# A nanobody against a DUF4258 domain-containing protein

A lysine projects from a helix of the target, a DUF4258 domain-containing protein from Betaproteobacteria, into a cluster of aromatic and acidic side chains on the starting nanobody. Beside it, strands and loops offer a mixture of hydrophobic and polar surface. All structures and binding effects described here are computed, not measured.

Target sequence: MGMPNQPLPFKLNDVNLLRLIREAAADTARVFITKHAKQRMRERKITPTQVHDCLRRGNVSEPAHATAKGDWQCSITWRNAGDEITVVTVLMRDENGDWVVVVTVF

Starting nanobody: QVQLVESGGGLVQAGGSLRLSCVVSGSISSVNILGWYRQAPGKQRELVAAILSSGTTMYVDSVKGRFTISKDNAKKTVYLQMNSLKPEDTADYFCNLEELTLSGDEVWGQGTQVTVSS

Co-folded model of the target and the binder:
């Protein structure tokens, strides 16, 4: 079971990072889709619903790694009904909790 | 009201360097993204580089290894160091702020022109 209010671990594996992302993404107010990602969504005809489904149901396709500033990044891929999307995410933690930043999609 | 003011654009020969600055005025949320976008004539405005409030940086492939985004929190300034400039880097460069709030506020600067001559 996770321990609430802990800072992000120095090292997260894919399973634990994905769990934290899914927990944060359960509340859409905690998911921020950047302007760049929105532009890529329009180009690729990807909907916000598909992005949120990817965060909730997808699997890690590019391994978790820590950024130099202690955030965690991974790619999550989800296939549904012949469609496949990949969402590049950064998990950020601050005093208000966890945030999922969708940096780009493809 | 938040305002972004860019500076540092100009004319430079291919292979040269420029440093763009963007001064942020006003109060902003602690969770935000500052970025540099560019727009060449007849093209859509596109991301060049971004820096999250945490300090995490992101770059498009065409500028990796040549451009560096950084910020000075005390001066409320974000920088774009552009090295090894190429004619295809010619564009208007815009500073952008995205605040990660429920309202999703976004602010643009007025832009600064970069022209890279061959």
């Amino acid at each position: 079971m996770g321990m609430p209010n802990q800072p992000l671990p120095f090292k997260l594996n894919d399973v634990n990072l994905l769990r934290l992302i899914r927990e944060a993404a359960a509340d859409t107010a905690r998911v921020f889709i950047t302007k760049h990602a929105k532009q890529r969504m329009r180009e690729r005809k990807i909907t916000p619903t598909q992005v949120h489904d990817c965060l909730r149901r997808g699997n890690v396709s590019e391994p978790a790694h820590a950024t130099a500033k202690g955030d965690w990044q991974c790619s999550i891929t989800w296939r549904n009904a012949g469609d496949e999307i990949t969402v590049v995410t950064v998990l950020m933690r601050d005093e208000n909790g966890d945030w999922v930043v969708v940096v780009t999609v493809f | 009201q938040v305002q972004l003011v860019e500076s540092g654009g100009g004319l430079v020969q291919a292979g040269g360097s420029l440093r763009l600055s963007c001064v942020v005025s006003g109060s902003i949320s602690s969770v935000n993204i500052l970025g540099w976008y560019r727009q060449a004539p007849g093209k859509q405005r596109e991301l060049v580089a971004a820096i999250l409030s945490s300090g995490t940086t992101m770059y498009v492939d065409s500028v990796k290894g040549r451009f560096t985004i950084s910020k000075d929190n005390a001066k409320k300034t974000v920088y774009l160091q552009m090295n090894s400039l190429k004619p295809e880097d010619t564009a208007d460069y815009f500073c952008n702020l995205e605040e990660l709030t429920l309202s999703g506020d976004e602010v643009w600067g007025q832009g600064t022109q970069v022209t890279v001559s061959s």

Residues are numbered sequentially along each chain, without an antibody numbering scheme. Each candidate is made from, and compared with, the best design so far, called the parent.

## 1. L52T and M58D

The predicted effect of L52T with M58D is a decrease in binding. In the parent's CDR2, Leu52 rests on target Val90 and Met92, and Met58 on target Val103. The candidate cannot be placed reliably. Shorter, polar side chains probably suit these hydrophobic strand residues poorly.

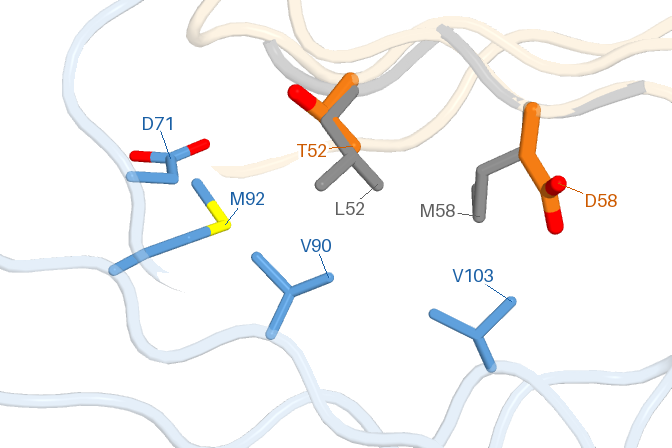
L52T and M58D, laid onto the parent's pose near target Val90, Met92 and Val103, with old side chains gray, new ones orange and target residues blue. Each close-up shows one of several predicted models, with close polar atoms joined by dashes; the text follows the consensus of the predictions, so the two can differ.

## 2. I33S and L100H

For the I33S, L100H candidate, predicted affinity falls. The binder's Ile33 (CDR1) and Leu100 (CDR3) both lie against target Phe32, and Ile33 also meets target Thr34. No dependable pose emerges, perhaps because serine and histidine give the phenyl ring less nonpolar cover.

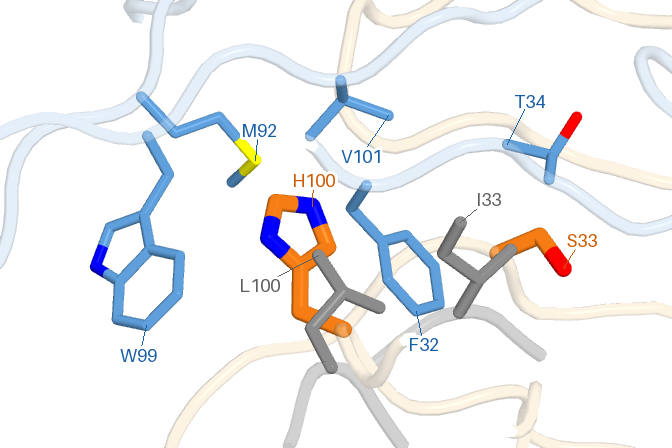
I33S and L100H with target Phe32, Thr34 and Trp99.

## 3. G55Y and E106Q

The affinity computed for G55Y with E106Q trails the parent's. Binder Gly55 in CDR2 only grazes target Lys69, while Glu106 in CDR3 forms a salt bridge with the helical lysine, target Lys35. The new pose is uncertain, and either the added bulk or the lost charge could be responsible.

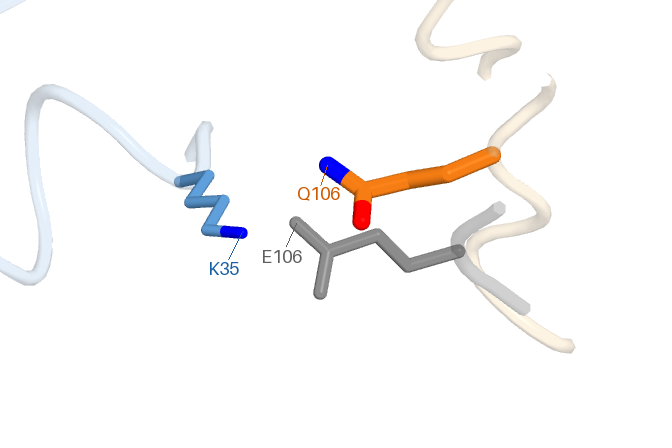
E106Q beside target Lys35.

## 4. G55L

As a result of G55L alone, predicted affinity is lost, and the binding mode is unresolved. Since binder Gly55 hardly meets the target, lost contacts explain little. CDR2 may need glycine's backbone freedom, or lack room for a side chain near the target's Lys69 loop.

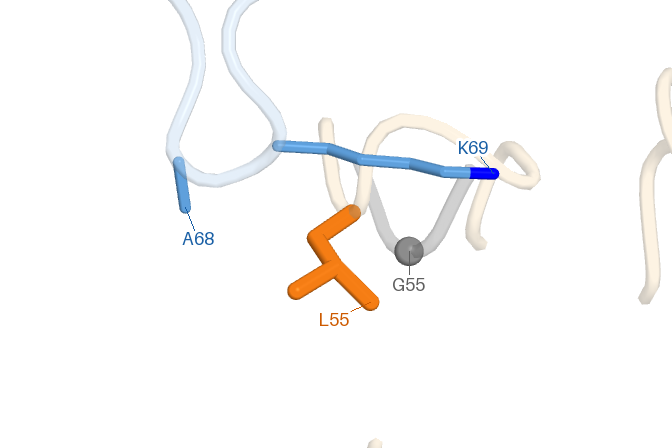
G55L near target Ala68 and Lys69.

## 5. S54R, G55S and T56P

With S54R, G55S and T56P present, the binder's hold is expected to loosen. The parent's Ser54 and Thr56 both hydrogen-bond to target Asp71, and Thr56 also bonds to and leans on target Thr67. The candidate finds no convincing pose. It loses both hydroxyls and the glycine between them, so the causes cannot be separated.

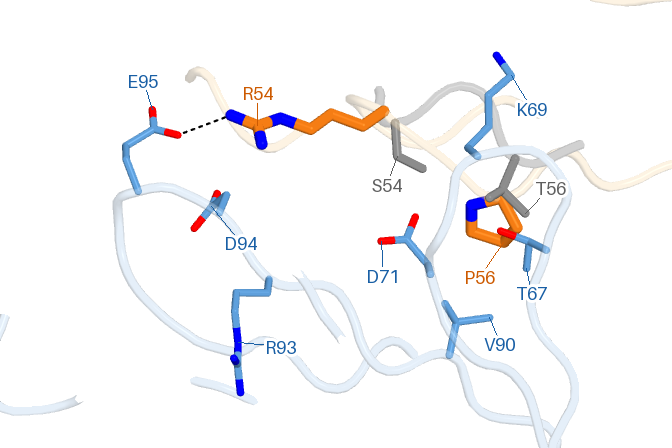
S54R and T56P with target Thr67, Lys69 and Asp71.

## 6. E98Q

The predicted effect of E98Q is weaker binding. Binder Glu98 in CDR3 lies against target Phe32, Thr34 and Lys35 and hydrogen-bonds to the Lys35 backbone. Glutamine has nearly the same shape, yet yields no trustworthy pose. This suggests that the carboxylate matters, as a strong acceptor beside a positive residue.

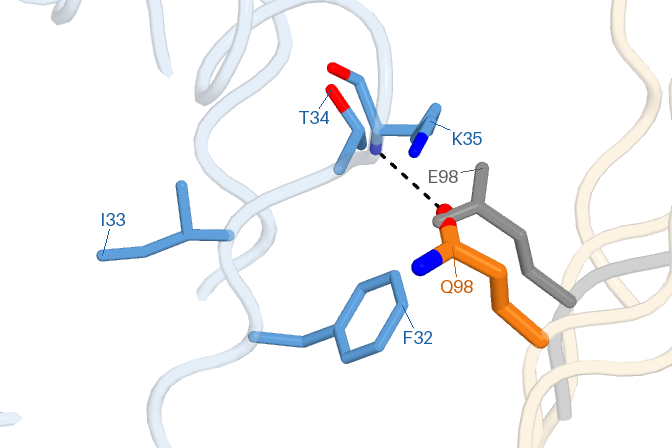
E98Q with target Phe32, Thr34 and Lys35.

## 7. V31Y and G55W

For the V31Y, G55W candidate, modelled affinity drops. Binder Val31 in CDR1 sits against Asp94 in a target loop, and the candidate's placement is unclear. Either large ring could crowd the interface, and the loss of Gly55 is again a plausible cause.

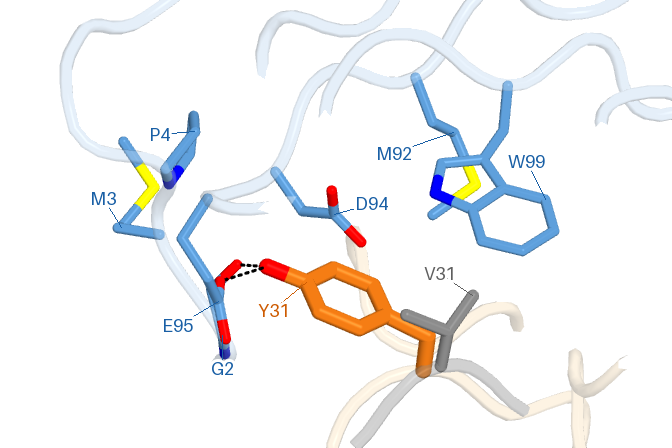
V31Y near target Met92, Asp94 and Trp99.

## 8. T56Y and E99G

The affinity predicted for T56Y with E99G exceeds the parent's, and both changes are carried forward. Binder Tyr56 gives up threonine's bonds to target Thr67 and Asp71 and lies across target Gln73, Val90 and Val103. Binder Ser54 trades its Asp71 bond for a backbone-mediated one with Thr67, and Leu52 reaches Val103. In CDR3, position 99 merely brushes target Phe32 before and after. This candidate alone cannot apportion the gain.

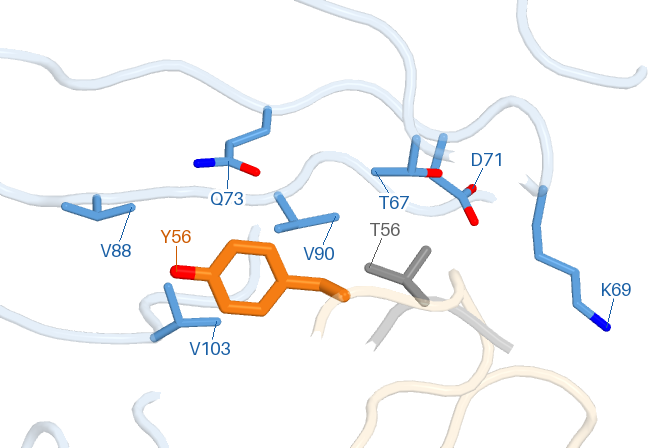
T56Y with target Thr67, Asp71, Gln73, Val90 and Val103.

## 9. Y56T

On reversion by Y56T, predicted affinity is essentially neither gained nor lost, so the parent keeps Tyr56. Binder Thr56 recovers its bonds to target Thr67 and Asp71, and Ser54 its bond to Asp71, while the ring's packing and some made by binder Val31 and Leu52 disappear.

This candidate differs from the start only by E99G, which therefore probably supplied the previous gain. The contacts do not show why.

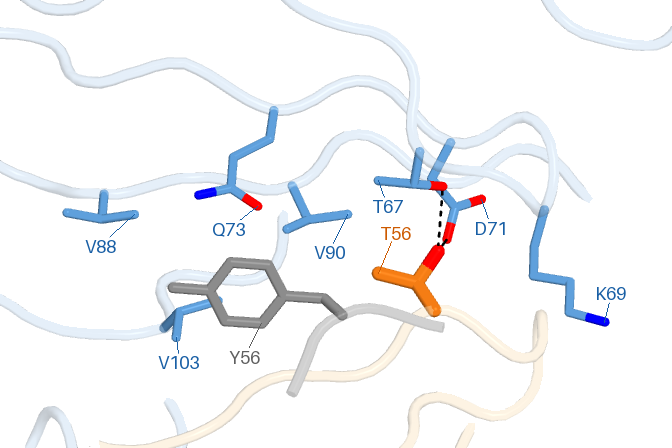
Y56T with target Thr67, Asp71, Gln73 and Val90.

## 10. V31D, Y56R and L102P

Given V31D, Y56R and L102P, the binder's hold is predicted to slacken. The nanobody adopts a different pose. Its Asp31 leaves valine's site on target Met92, Asp94 and Trp99, bonds to Thr67 and meets Lys69, but comes near the like charge of Asp71. Binder Arg56 pairs with target Glu62 and rests on Phe106, and binder Pro102 meets target Trp99. These new contacts apparently fail to repay the original fit.

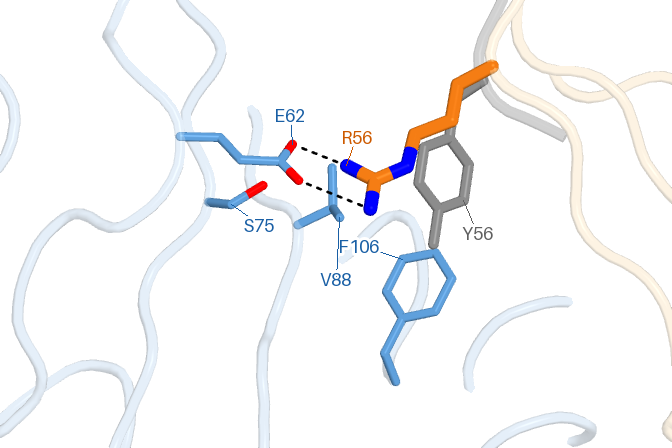
Y56R near target Glu62 and Phe106, with the parent laid onto the new pose.

## 11. S53W, G55Y and Y56M

The computed effect of S53W, G55Y and Y56M is a large decrease in binding, and no credible pose remains. The parent's Ser53 just skims target Lys69 and Met92. Two new rings may overfill this part of CDR2, while Tyr56's ring leaves the target's strands.

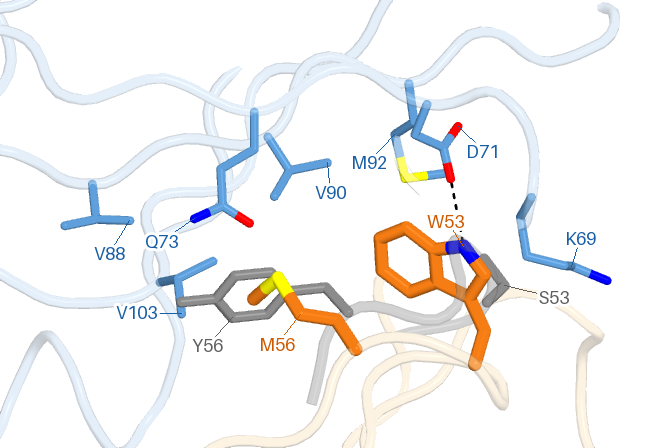
S53W and Y56M with target Lys69, Gln73, Val90 and Met92.

## 12. S53A

For the S53A candidate, predicted affinity declines. Binder Ala53 keeps a faint contact with target Met92 and loses the one with Lys69, which hardly accounts for the result. The serine hydroxyl may help to shape CDR2.

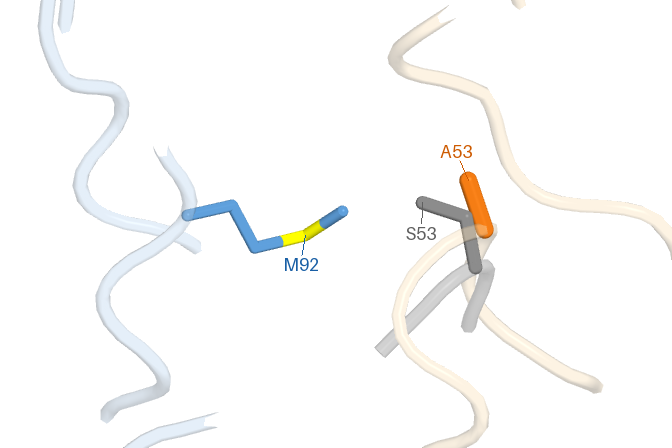
S53A beside target Met92.

## 13. V31S, L34M and L102G

The affinity predicted for V31S, L34M and L102G surpasses the parent's, and all three are carried forward. Where valine only packed, binder Ser31 hydrogen-bonds to target Asp94 and Asn96 while still resting on Trp99. Binder Ser30 gains bonds to target Glu95 and Asn96. Binder Ser54 switches from Thr67 back to Asp71, and Ile33 and Leu52 shed some packing.

Neither Met34 nor Gly102 of the binder makes lasting target contact. The polar match between CDR1 and the acidic loop is an attractive explanation, but no change is tested alone.

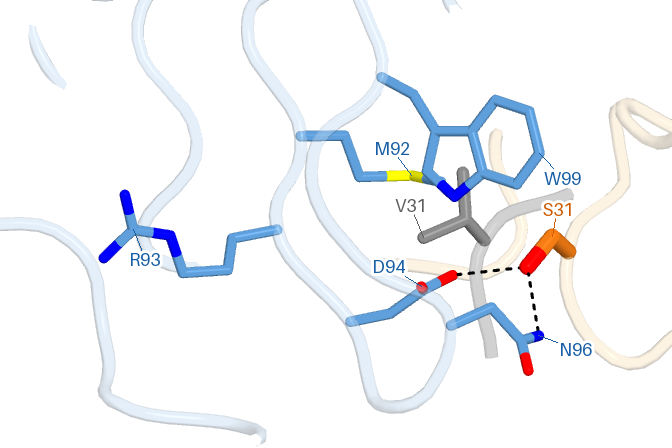
V31S with target Asp94, Asn96 and Trp99.

## 14. S53L and G99D

As a result of S53L and G99D, much predicted affinity is lost. Binder Ser53 lies at the fringe of target Met92 and Asp94, and binder Gly99 at that of target Phe32. The candidate has no well-defined pose. It both removes the serine hydroxyl and returns an acid to position 99, and either could contribute.

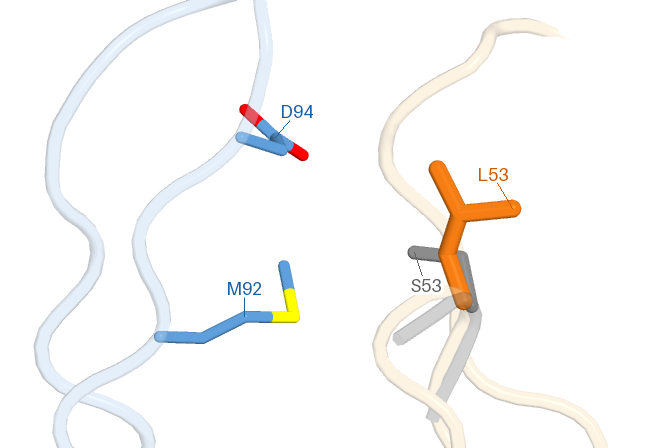
S53L, laid onto the parent's pose near target Met92 and Asp94.

## 15. Y56T

With Y56T in the current parent, the hold is predicted to tighten, and the change is kept. Binder Tyr56 packs against target Thr67, Gln73 and Val90 and bonds to Gln73. Threonine instead bonds to Thr67 and Asp71 and rests on Thr67, while binder Thr101 loses contact with target Trp99.

The same change was neutral in candidate 9, so its value depends on the background. The small hydroxyl side chain may fit better once CDR1 bonds to the acidic loop.

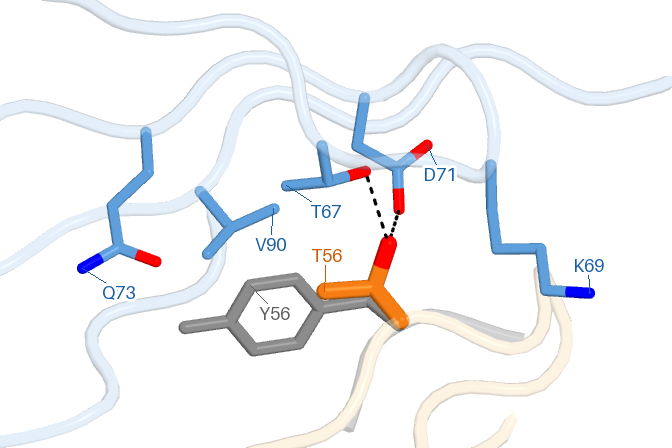
Y56T with target Thr67, Asp71, Gln73 and Val90.

## 16. S54E and E98Y

The predicted effect of S54E with E98Y is a steep fall in binding, with no reliable pose. Binder Ser54 bonds to target Asp71 and rests on Met92, so glutamate there would probably be repelled by the aspartate. Tyrosine meanwhile removes the binder's Glu98 carboxylate from beside target Lys35, as glutamine did earlier.

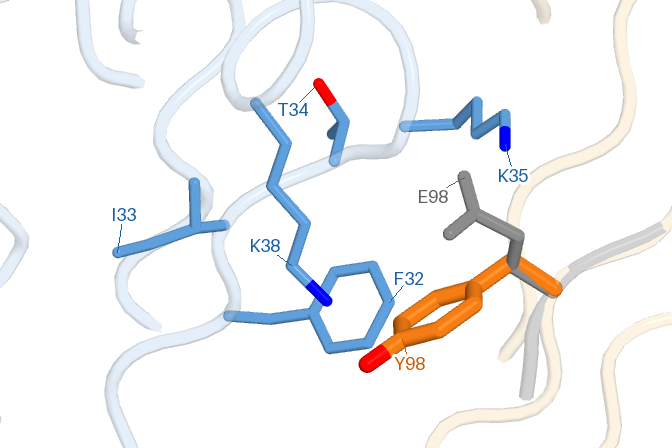
E98Y, laid onto the parent's pose near target Phe32, Thr34 and Lys35.

## 17. S30R, S31Q and I33F

For the S30R, S31Q, I33F candidate, predicted affinity falls sharply. Binder Arg30 forms a salt bridge with target Glu95 but loses serine's bond to Asn96. Binder Gln31 keeps the bond to Asp94 and loses Asn96 and Trp99. Binder Phe33 settles on target Thr34, while Tyr37, Leu52 and Ser54 of the binder each lose a contact. The larger side chains may hold CDR1 away and disturb the wider fit.

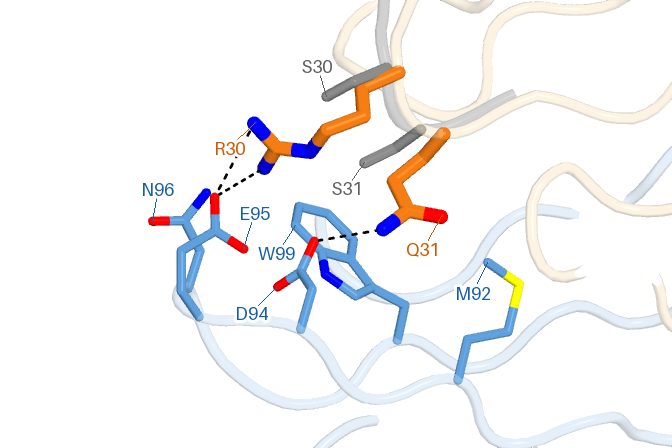
S30R and S31Q with target Asp94, Glu95, Asn96 and Trp99.

## The final design

Candidate 15 is the best overall. It differs from the start by V31S, L34M, E99G and L102G, and is predicted to bind far better, with a confidently modelled interface.

Final sequence: QVQLVESGGGLVQAGGSLRLSCVVSGSISSSNIMGWYRQAPGKQRELVAAILSSGTTMYVDSVKGRFTISKDNAKKTVYLQMNSLKPEDTADYFCNLEGLTGSGDEVWGQGTQVTVSS

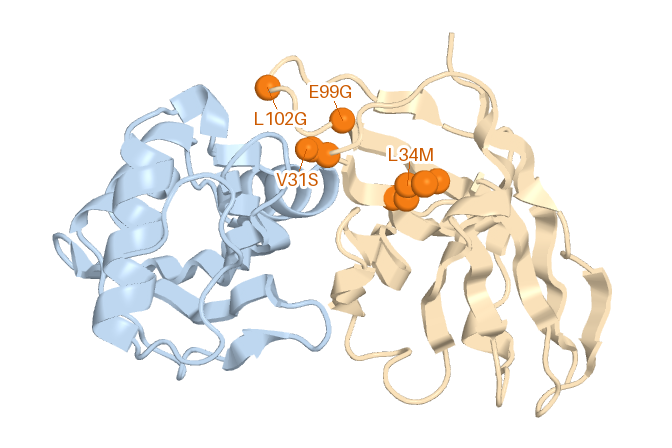
The whole final complex, with the target pale blue, the binder pale orange and side chains that differ from the start as orange spheres.

## What the target wants

The predictions favor small hydroxyl side chains at the polar parts of the site: binder Ser30 and Ser31 for the target's Asp94 to Asn96 loop, and binder Ser54 and Thr56 for target Asp71 and Thr67. Tyrosine at 56 is tolerated, depending on the background.

They favor keeping hydrophobic side chains over the strands, with binder Leu52 on target Val90, Met92 and Val101, Met58 on Val103, and Leu100 on Phe32 and Trp99, although these positions were changed only in combination. At the helix, target Lys35 appears to need a carboxylate at binder position 98. The untested framework residues Tyr37, Gln44 and Leu47 add contacts with target Lys35, Gln39 and His36, respectively.

Binder Ser53, Gly55 and Gly99 are favored despite making little contact. The predictions argue against bulk in CDR1 or at positions 53 to 55, acids near target Asp71, and trading several close hydrogen bonds for a new salt bridge.